Fitting a nanobody to a fungal pherophorin domain-containing protein

Exposed hydrophobic side chains offer a binder something to bury, but nearby carboxylates and backbone groups need new partners if they lose their water. This site on a pherophorin domain-containing protein from Agaricales posed both problems to a 122-residue nanobody. Nothing was measured: the structures were predicted, and each effect came from comparing computed interfaces.

Target sequence: MLSAKSLFIAISTVVLTVSKANAFTGRATWDSLGTTPCPVQCTPLTDFRVALPVDLFPNGEHCCEKVQVTYQGTSLDVTFTDLFLAGQGSFNISLSNQAFAELAPLELDQISPVTWNFV

Starting nanobody: EVQLVESGGGVVQPGRSLRLSCAASGFTVSDYDMHWVRQAPGKGLEWIGNIDDDGNTYYNPSLKSLVTISRDDSTNTLYLQMNSLRAEDTAIYYCARDGHHEGDGRHEGDSWGKGTLVTVSS

Here is the predicted structure of the unmutated complex.
Amino acid sequence: MLSAKSLFIAISTVVLTVSKANAFTGRATWDSLGTTPCPVQCTPLTDFRVALPVDLFPNGEHCCEKVQVTYQGTSLDVTFTDLFLAGQGSFNISLSNQAFAELAPLELDQISPVTWNFV
Amino acid sequence: EVQLVESGGGVVQPGRSLRLSCAASGFTVSDYDMHWVRQAPGKGLEWIGNIDDDGNTYYNPSLKSLVTISRDDSTNTLYLQMNSLRAEDTAIYYCARDGHHEGDGRHEGDSWGKGTLVTVSS
């Protein structure tokens, strides 16, 4: 899957977004995020973390990789450290408090739509 | 506080069946989506399936003919029945609670047990 930013340029009027054949779209919530499901602890340690849907990467694929999350034109890089059990069957994600707060006030509890992709 | 304790693991021969238990305390299992996940040696986590608060079950398609998830609300215990075990089913088996709360929109974090080891070996 290519980077998710290019698909919206396909008509002769280009939306100059980043390439996007591969972006996922869903809802983001926030959470303190608990014990990492990755086989090794991700390094370097960061407060900017994401939990991804439990059924998308069943063998620990992409653990510790960076994910770019975009909401209303604002992008943030986070590290994939956790499985999101409630994300089963969806492309919904859960962000660490610190990551969510860069995109929206915590009082919103959730934001939608967000797009995300590995970088 | 919230605790999940898996049991029932051990060494079993190929072709046999095994039932694992997950005793829960600090919460009522029927109020949450409950999951089984396993990790084979040297591999990442593999999702087995879940049972939701209404009692509906959902399974990883690659495993659905081999496993059954059930719950006993009177003992607050989650079960995983596994049939026709193979060497590749050797793994640590975890139960987990989905921490999502629909009413407040806030995710409180998932809770995981420490796991029980199943070794399938002749």
């Amino acid at each position: 899957m290519l980077s998710a930013k290019s698909l919206f340029i396909a008509i002769s009027t280009v939306v100059l977004t980043v390439s996007k054949a591969n972006a996922f779209t869903g809802r983001a919530t926030w959470d303190s995020l608990g014990t990492t499901p990755c086989p090794v602890q991700c390094t370097p340690l960061t407060d900017f973390r994401v939990a991804l849907p439990v059924d998308l990467f069943p063998n620990g694929e992409h653990c510790c990789e960076k994910v770019q999350v975009t909401y209303q034109g604002t992008s943030l890089d986070v590290t994939f450290t956790d499985l999101f059990l409630a994300g089963q069957g969806s492309f919904n994600i859960s962000l660490s408090n610190q990551a969510f707060a860069e995109l929206a006030p915590l009082e919103l509890d959730q934001i939608s739509p967000v797009t995300w992709n590995f970088v | 506080e919230v605790q999940l304790v898996e049991s029932g693991g051990g060494v079993v021969q190929p072709g046999r069946s095994l039932r694992l238990s997950c005793a829960a305390s600090g919460f009522t299992v029927s109020d949450y989506d409950m999951h089984w996940v396993r990790q084979a040696p040297g591999k990442g986590l593999e999702w087995i399936g879940n049972i939701d608060d209404d009692g509906n079950t959902y399974y990883n398609p690659s495993l659905k003919s081999l496993v059954t998830i059930s719950r006993d609300d009177s003992t607050n215990t989650l079960y995983l029945q596994m049939n026709s075990l193979r060497a590749e089913d050797t793994a640590i088996y975890y139960c987990a609670r989905d921490g999502h709360h629909e009413g407040d929109g806030r995710h409180e974090g998932d809770s995981w047990g420490k796991g029980t080891l199943v070794t399938v070996s002749s």

Residues are numbered sequentially along each chain, not by an antibody scheme. In the starting model, binder His35 in CDR1 and Asp98 and Asp110 in CDR3 gathered around the target's helical Leu85, with Asp110 hydrogen-bonded to its backbone. Binder His100 and His107 lay against target Ala86 and Trp30, respectively, and CDR2 Asn50 hydrogen-bonded to target Gln88. The nanobody's framework Leu45 and Trp47 added packing. This design was the first lead, and in each round a script made replacements in the current lead.

1. Where p.Gly105Gln + p.His107Asn + p.Asp110Trp was made, predicted affinity fell sharply. The variant could not be placed reliably, so only the old contacts offered clues. The binder had given up the ring lying on target Trp30 and exchanged the carboxylate at the target's Leu85 backbone for a bulky indole; either could have been costly.

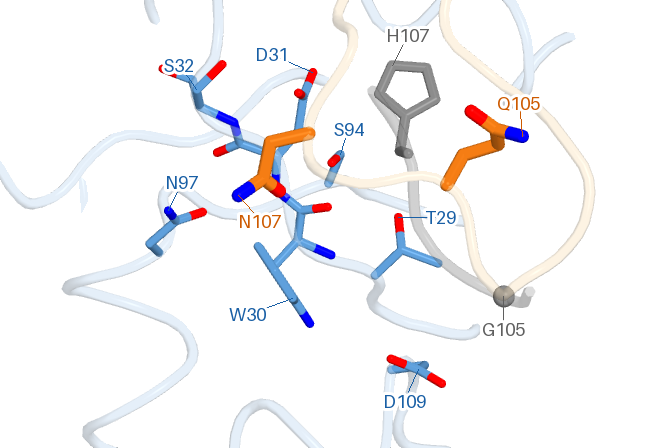
Binder p.His107Asn and p.Gly105Gln are overlaid on the earlier pose near target Trp30 and Asp109, with old side chains gray, new ones orange and target residues blue. These views use one predicted model apiece and draw its polar contacts as dashes; some don't hold up in repeat predictions, and the text doesn't count them.

2. The p.His35Phe + p.Asn50Leu + p.His107Val change seemed to hurt modelled binding badly, and no dependable pose emerged. Leucine could not reproduce the hydrogen bond from binder Asn50 to target Gln88, and the histidines against target Leu85 and Trp30 were both gone. Greater hydrophobicity apparently did not compensate.

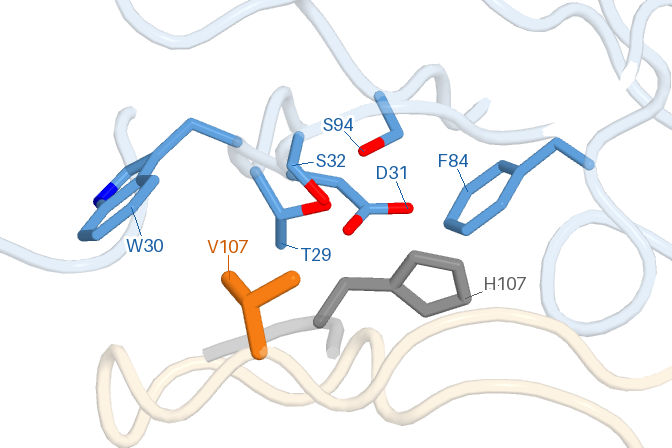
Binder p.His107Val is overlaid on the earlier pose near target Trp30 and Asp31.

3. The p.Asp98Ser + p.Glu108Asp variant was assessed next, and its predicted binding was stronger than the current lead's. Binder Ser98 touched target Ala86, where aspartate had also touched Leu85, while binder residue 108 still only grazed target Asp31. Removing a charge beside nonpolar side chains may have eased burial, although neither replacement was tested alone. Both were carried forward.

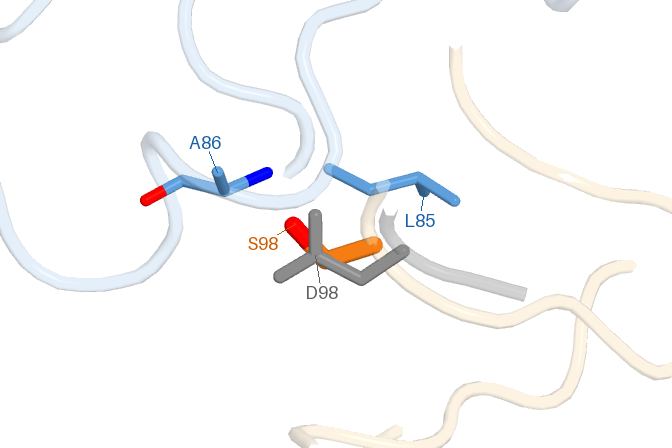
Binder p.Asp98Ser is shown beside target Leu85 and Ala86.

4. Relative to the current lead, p.Asp104Gly + p.Asp110Tyr weakened the computed interaction. Binder Asp110 had rested on target Leu85; tyrosine also reached Thr36 and Ala86 and hydrogen-bonded to the helix backbone. Binder residue 104 stayed peripheral. However, the nanobody moved, and its His107 lost hydrogen bonds to target Trp30 and Asp109, suggesting that distant losses outweighed local gains.

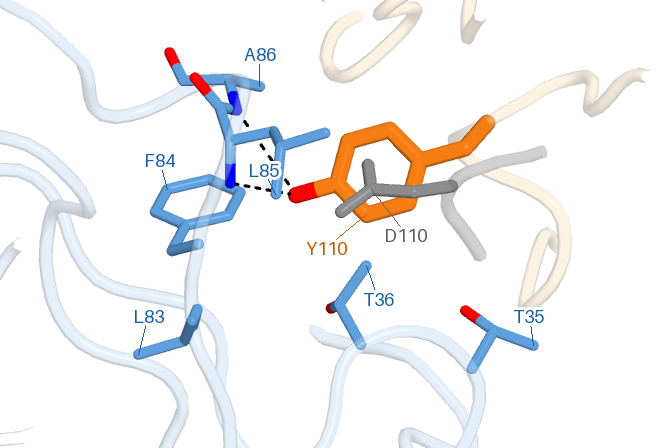
Binder p.Asp110Tyr is shown with target Thr36, Leu85 and Ala86.

5. For p.His35Ile + p.Glu102Tyr versus the current lead, the prediction was much weaker binding. Binder Ile35 still met target Leu85. In CDR3, Tyr102 lay against target Thr29, Phe84 and Gln110 but forfeited glutamate's salt bridge to target Arg27. That loss may have contributed, as may the separation of binder Trp47 from target Gln88 and binder His100 from target Thr29.

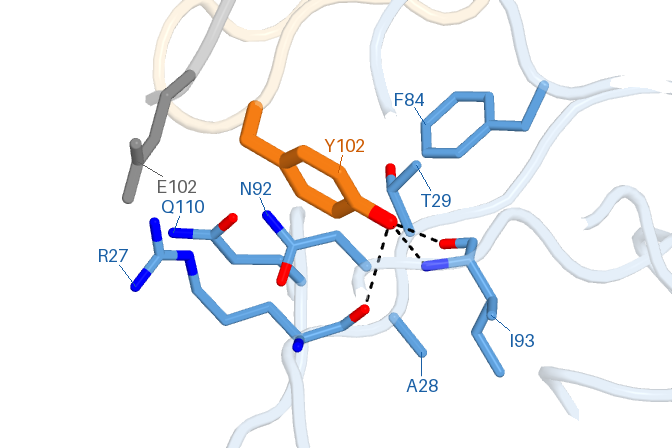
Binder p.Glu102Tyr is shown among target Arg27, Thr29, Phe84 and Gln110.

6. With p.Asp104Ser + p.Asp108Gly + p.Gly109Pro, expected affinity dropped steeply, leaving no trustworthy pose. Contacts did not explain this, since these CDR3 residues had at most brushed target Asp31. Glycine frees a backbone and proline restricts it, so the loop may have changed shape.

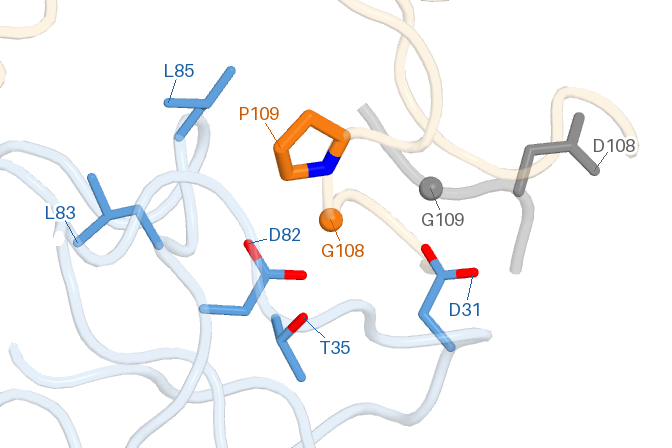
Binder p.Gly109Pro and p.Asp108Gly are shown near target Asp31, Asp82 and Leu85.

7. The p.His35Val + p.Gly105Ser + p.His107Asn change appeared to do great harm to predicted binding, and the variant's placement was uncertain. In the lead, binder His107 lay against target Trp30 and Asp109, hydrogen-bonding to the former's backbone and to the latter. Asparagine perhaps could not bridge them, though shrinking binder residue 35 beside target Leu85 was another possible cause.

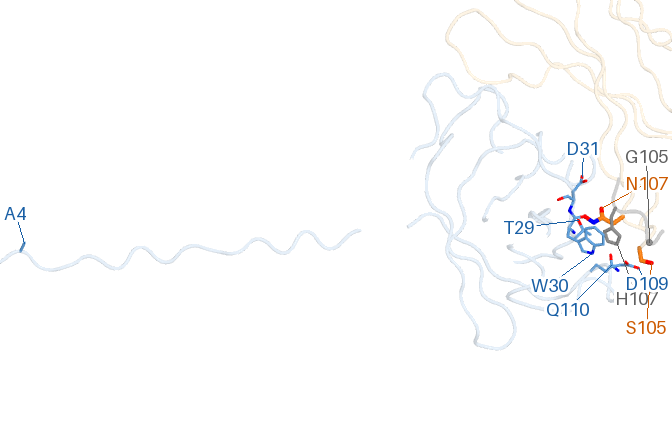
Binder p.His107Asn and p.Gly105Ser are shown with target Trp30 and Asp109.

8. For the p.Ser98Asn + p.Gly109Ala variant, computed binding was far weaker than the current lead's, with no reliable arrangement of the complex. Binder Ser98 had sat against target Ala86, and binder Gly109 had skimmed target Asp31. Both replacements added only a little bulk, which suggested a tight local fit or a loop conformation that needed glycine.

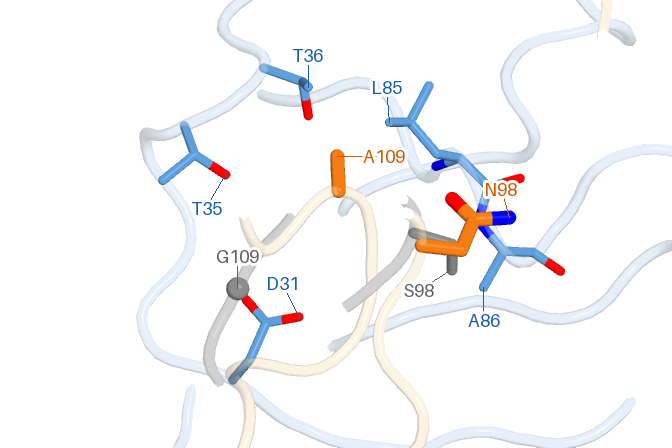
Binder p.Gly109Ala and p.Ser98Asn are overlaid on the earlier pose near target Asp31 and Ala86.

9. Compared with the current lead, p.His35Ile + p.Ser98Phe + p.His100Ile made the modelled interaction much weaker. Binder Phe98 reached target Leu83 and Leu85, but the pose changed and binder Ile35 left Leu85. Binder Ile100 kept neither histidine's packing on target Thr29 and Phe84 nor its hydrogen bond to Asp31, although binder His101 partly substituted. The phenyl ring may have displaced its neighbours.

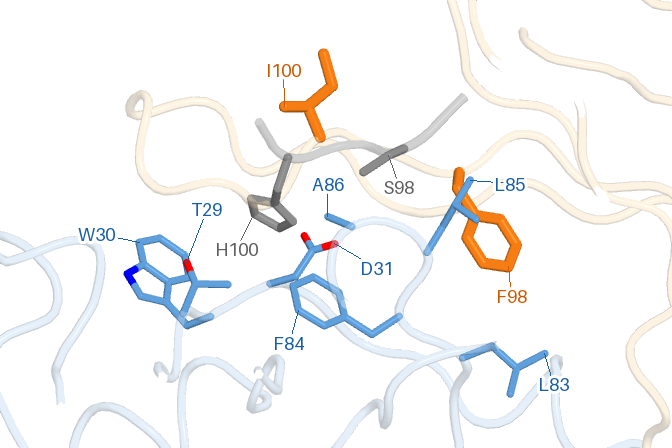
Binder p.His100Ile and p.Ser98Phe are shown with target Asp31, Leu83, Phe84 and Leu85.

10. Set against the current lead, p.Ser98Trp + p.Gly103Glu + p.Gly109Lys came out far weaker in prediction. No credible pose remained. An indole may have been too large beside target Ala86, and replacing binder glycines that scarcely met target Gln110 and Asp31 may have strained CDR3.

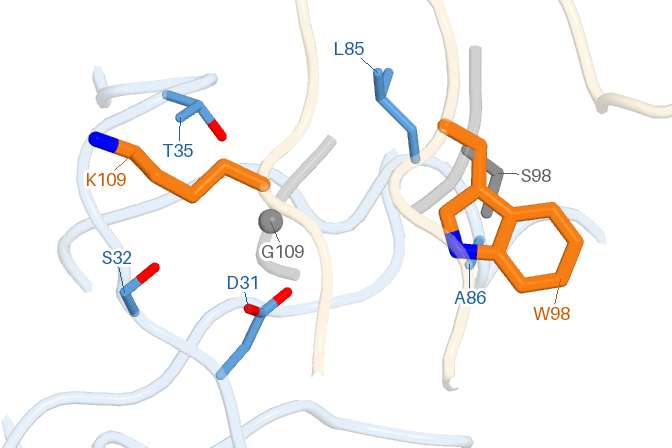
Binder p.Ser98Trp and p.Gly109Lys are shown near target Asp31, Leu85 and Ala86.

11. Where p.Asn50Ser + p.Gly103Pro + p.Asp104Asn was introduced, predicted affinity declined. Binder Ser50 still touched target Gln88 but lacked asparagine's hydrogen bond, plausibly for want of reach. Binder residues 103 and 104 stayed at the margin. As the nanobody shifted, its Trp47 also left target Gln88, and its His100 left target Thr29 and Phe84.

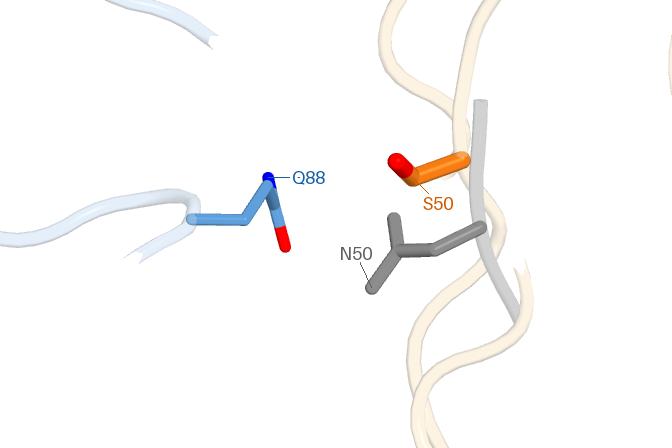
Binder p.Asn50Ser is shown beside target Gln88.

12. The p.Ala96Tyr + p.Asp108Glu + p.Asp110Asn change seemed to damage computed binding severely, and the complex could not be modelled with confidence. Binder Ala96 had only just reached target Leu85, so tyrosine may have crowded that region, while binder residue 110 lost its charge beside the same leucine. Binder Glu108 simply restored the starting residue.

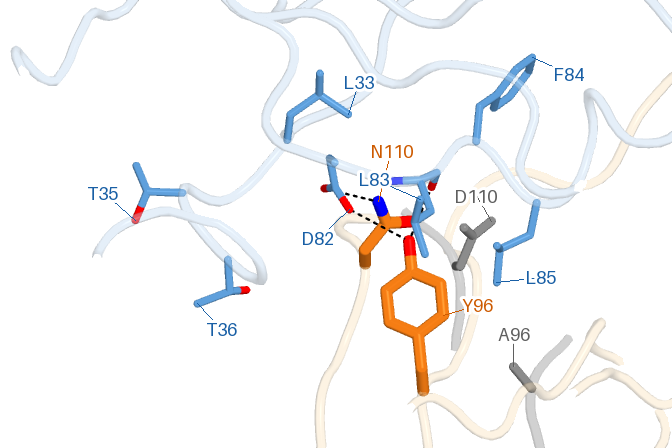
Binder p.Asp110Asn and p.Ala96Tyr are shown near target Leu83, Phe84 and Leu85.

13. Next came the p.His100Ser + p.Asp104Thr variant, whose predicted binding was on par with the current lead's. Binder Ser100 lost histidine's contacts with target Thr29, Asp31 and Phe84, and binder residue 104 remained unengaged. His100 therefore appeared dispensable despite looking well connected. The lead was unchanged.

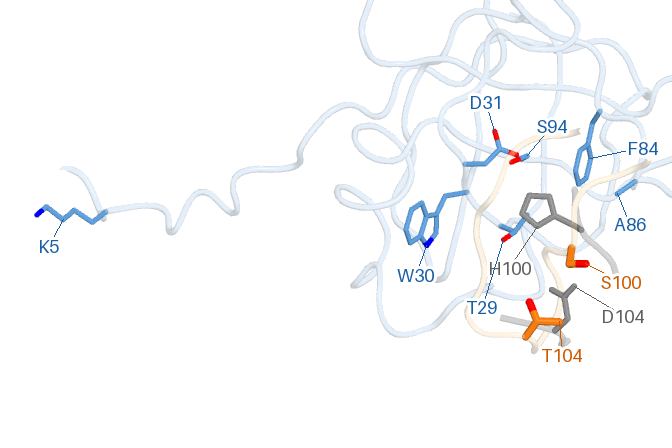
Binder p.His100Ser and p.Asp104Thr are shown with target Thr29, Asp31 and Phe84.

14. Relative to the current lead, p.Tyr58His + p.Ser98Lys + p.His107Arg left the expected interaction about as strong, and was not kept. Binder Arg107 preserved histidine's packing and backbone hydrogen bond at target Trp30 and formed salt bridges with Asp31 and Asp109. In the altered pose, binder Lys98 lay along target Leu85 and Ala86, and binder His101 took over packing from His100. Arginine seemed to suit the acidic patch, but the combination brought no net gain.

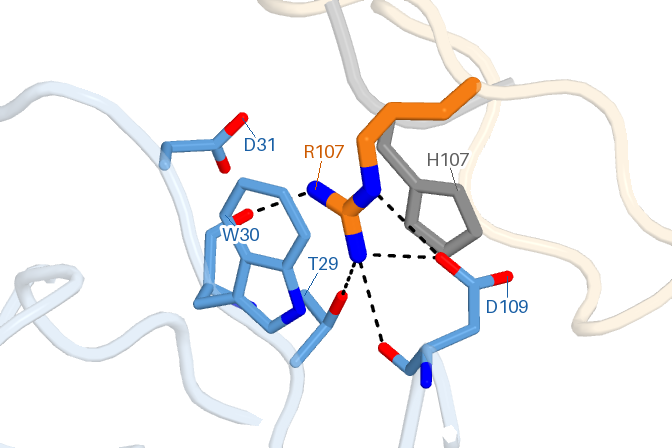
Binder p.His107Arg is shown near target Trp30, Asp31 and Asp109, with the old binder overlaid on the new pose.

15. For p.Asn50Thr + p.Asp108Arg versus the current lead, predicted binding was roughly equivalent, so the lead stood. Where aspartate had only grazed target Asp31, binder Arg108 made a backbone hydrogen bond to it and a salt bridge to target Asp82. Meanwhile the pose moved, binder Thr50 lost the hydrogen bond to target Gln88, and binder Trp47 withdrew from that residue. Gains and losses may have cancelled.

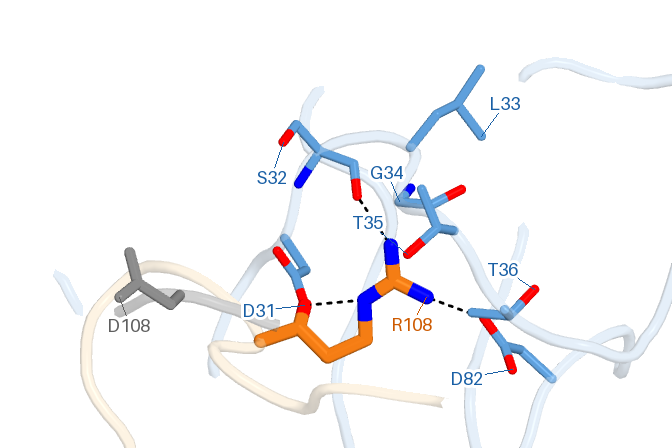
Binder p.Asp108Arg is shown near target Asp31 and Asp82, with the old binder overlaid on the new pose.

16. With p.Tyr58Val + p.Glu102Asp + p.His107Asn, modelled affinity fell. Binder Asp102 kept its charge but lost the salt bridge to target Arg27, probably through being shorter. Binder Asn107 only brushed target Trp30 and Asp31, without histidine's hydrogen bonds. Binder residue 58 remained marginal, making the CDR3 replacements the likelier causes.

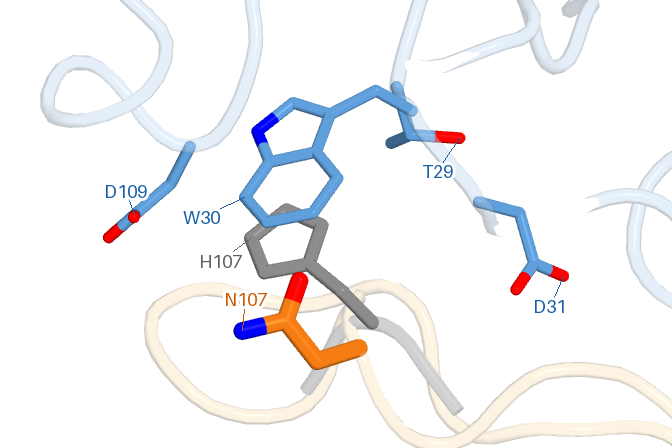
Binder p.His107Asn is shown with target Trp30, Asp31 and Asp109.

17. The p.Asn56Asp + p.Tyr58Asn + p.Asp110Glu change seemed to help predicted binding, and all were carried forward. In the previous lead, binder Asp110 had only rested against target Leu85; glutamate also hydrogen-bonded to its backbone, perhaps thanks to the extra methylene. The CDR2 replacements made little or no contact but could not be excluded as contributors. The nanobody also resettled, its His100 leaving target Thr29 and Phe84.

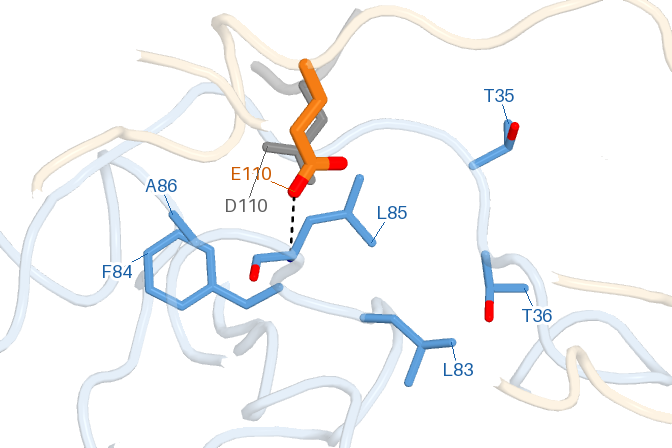
Binder p.Asp110Glu is shown beside target Phe84, Leu85 and Ala86.

18. When the p.Arg106Thr + p.His107Met variant was assessed, its computed binding was weaker than the current lead's. In that lead, binder Arg106 touched target Thr29, hydrogen-bonded to the Trp30 backbone and paired with Asp31, while binder His107 lay against target Asp31, Leu33 and Phe84. Threonine merely skimmed target Asp109, and methionine settled on Trp30. Nonpolar contact apparently could not replace the polar network.

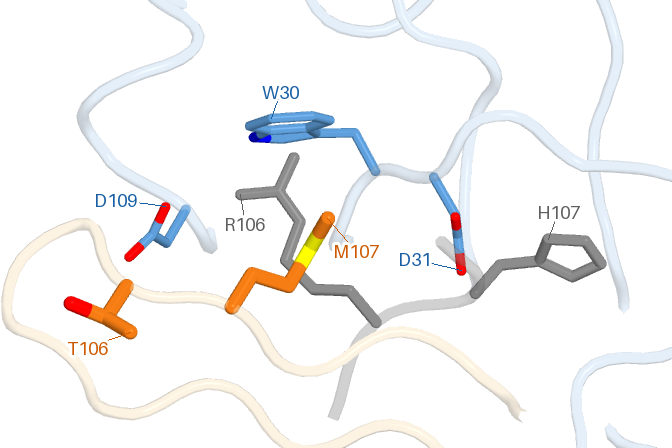
Binder p.His107Met and p.Arg106Thr are shown near target Trp30, Asp31 and Asp109, with the old binder overlaid on the new pose.

The best design was that of round 17, carrying p.Asn56Asp + p.Tyr58Asn + p.Asp98Ser + p.Glu108Asp + p.Asp110Glu. It was predicted to bind far better than the start, with moderate confidence in the modelled interface.

Final sequence: EVQLVESGGGVVQPGRSLRLSCAASGFTVSDYDMHWVRQAPGKGLEWIGNIDDDGDTNYNPSLKSLVTISRDDSTNTLYLQMNSLRAEDTAIYYCARSGHHEGDGRHDGESWGKGTLVTVSS

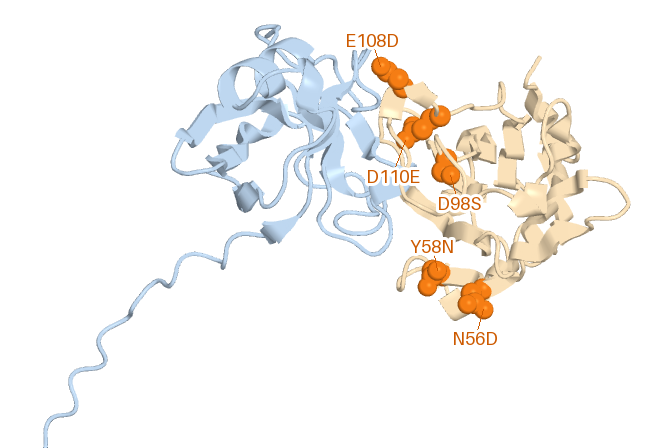
The final complex is shown with the target pale blue, the binder pale orange and side chains that differ from the start as orange spheres.

The predictions favored a binder that enclosed target Leu85 while satisfying its backbone. Binder His35, Ser98, Glu110 and framework Trp112 did this, with a small neutral residue at 98 and a long carboxylate at 110. Flexible lysine at 98 was tolerated in one combination. Nearby, binder Leu45 supplied hydrophobic cover for target Leu83, binder Trp47 covered target Val54, Asp55, Pro58 and Gln88, and the amide of binder Asn50 suited target Gln88.

Along the target's Thr29 to Asp31 strand, the predictions favored hydrogen-bond donors with reach or positive charge, finally binder Arg106 and His107. They disfavored variants with aromatic residues at binder 98 or 110, replacements of binder His35 or Gly109, or asparagine, valine or methionine at binder 107. Because replacements always came in groups, these preferences remained inferences. Added contacts were a poor guide on their own, since they often came with losses elsewhere on the interface.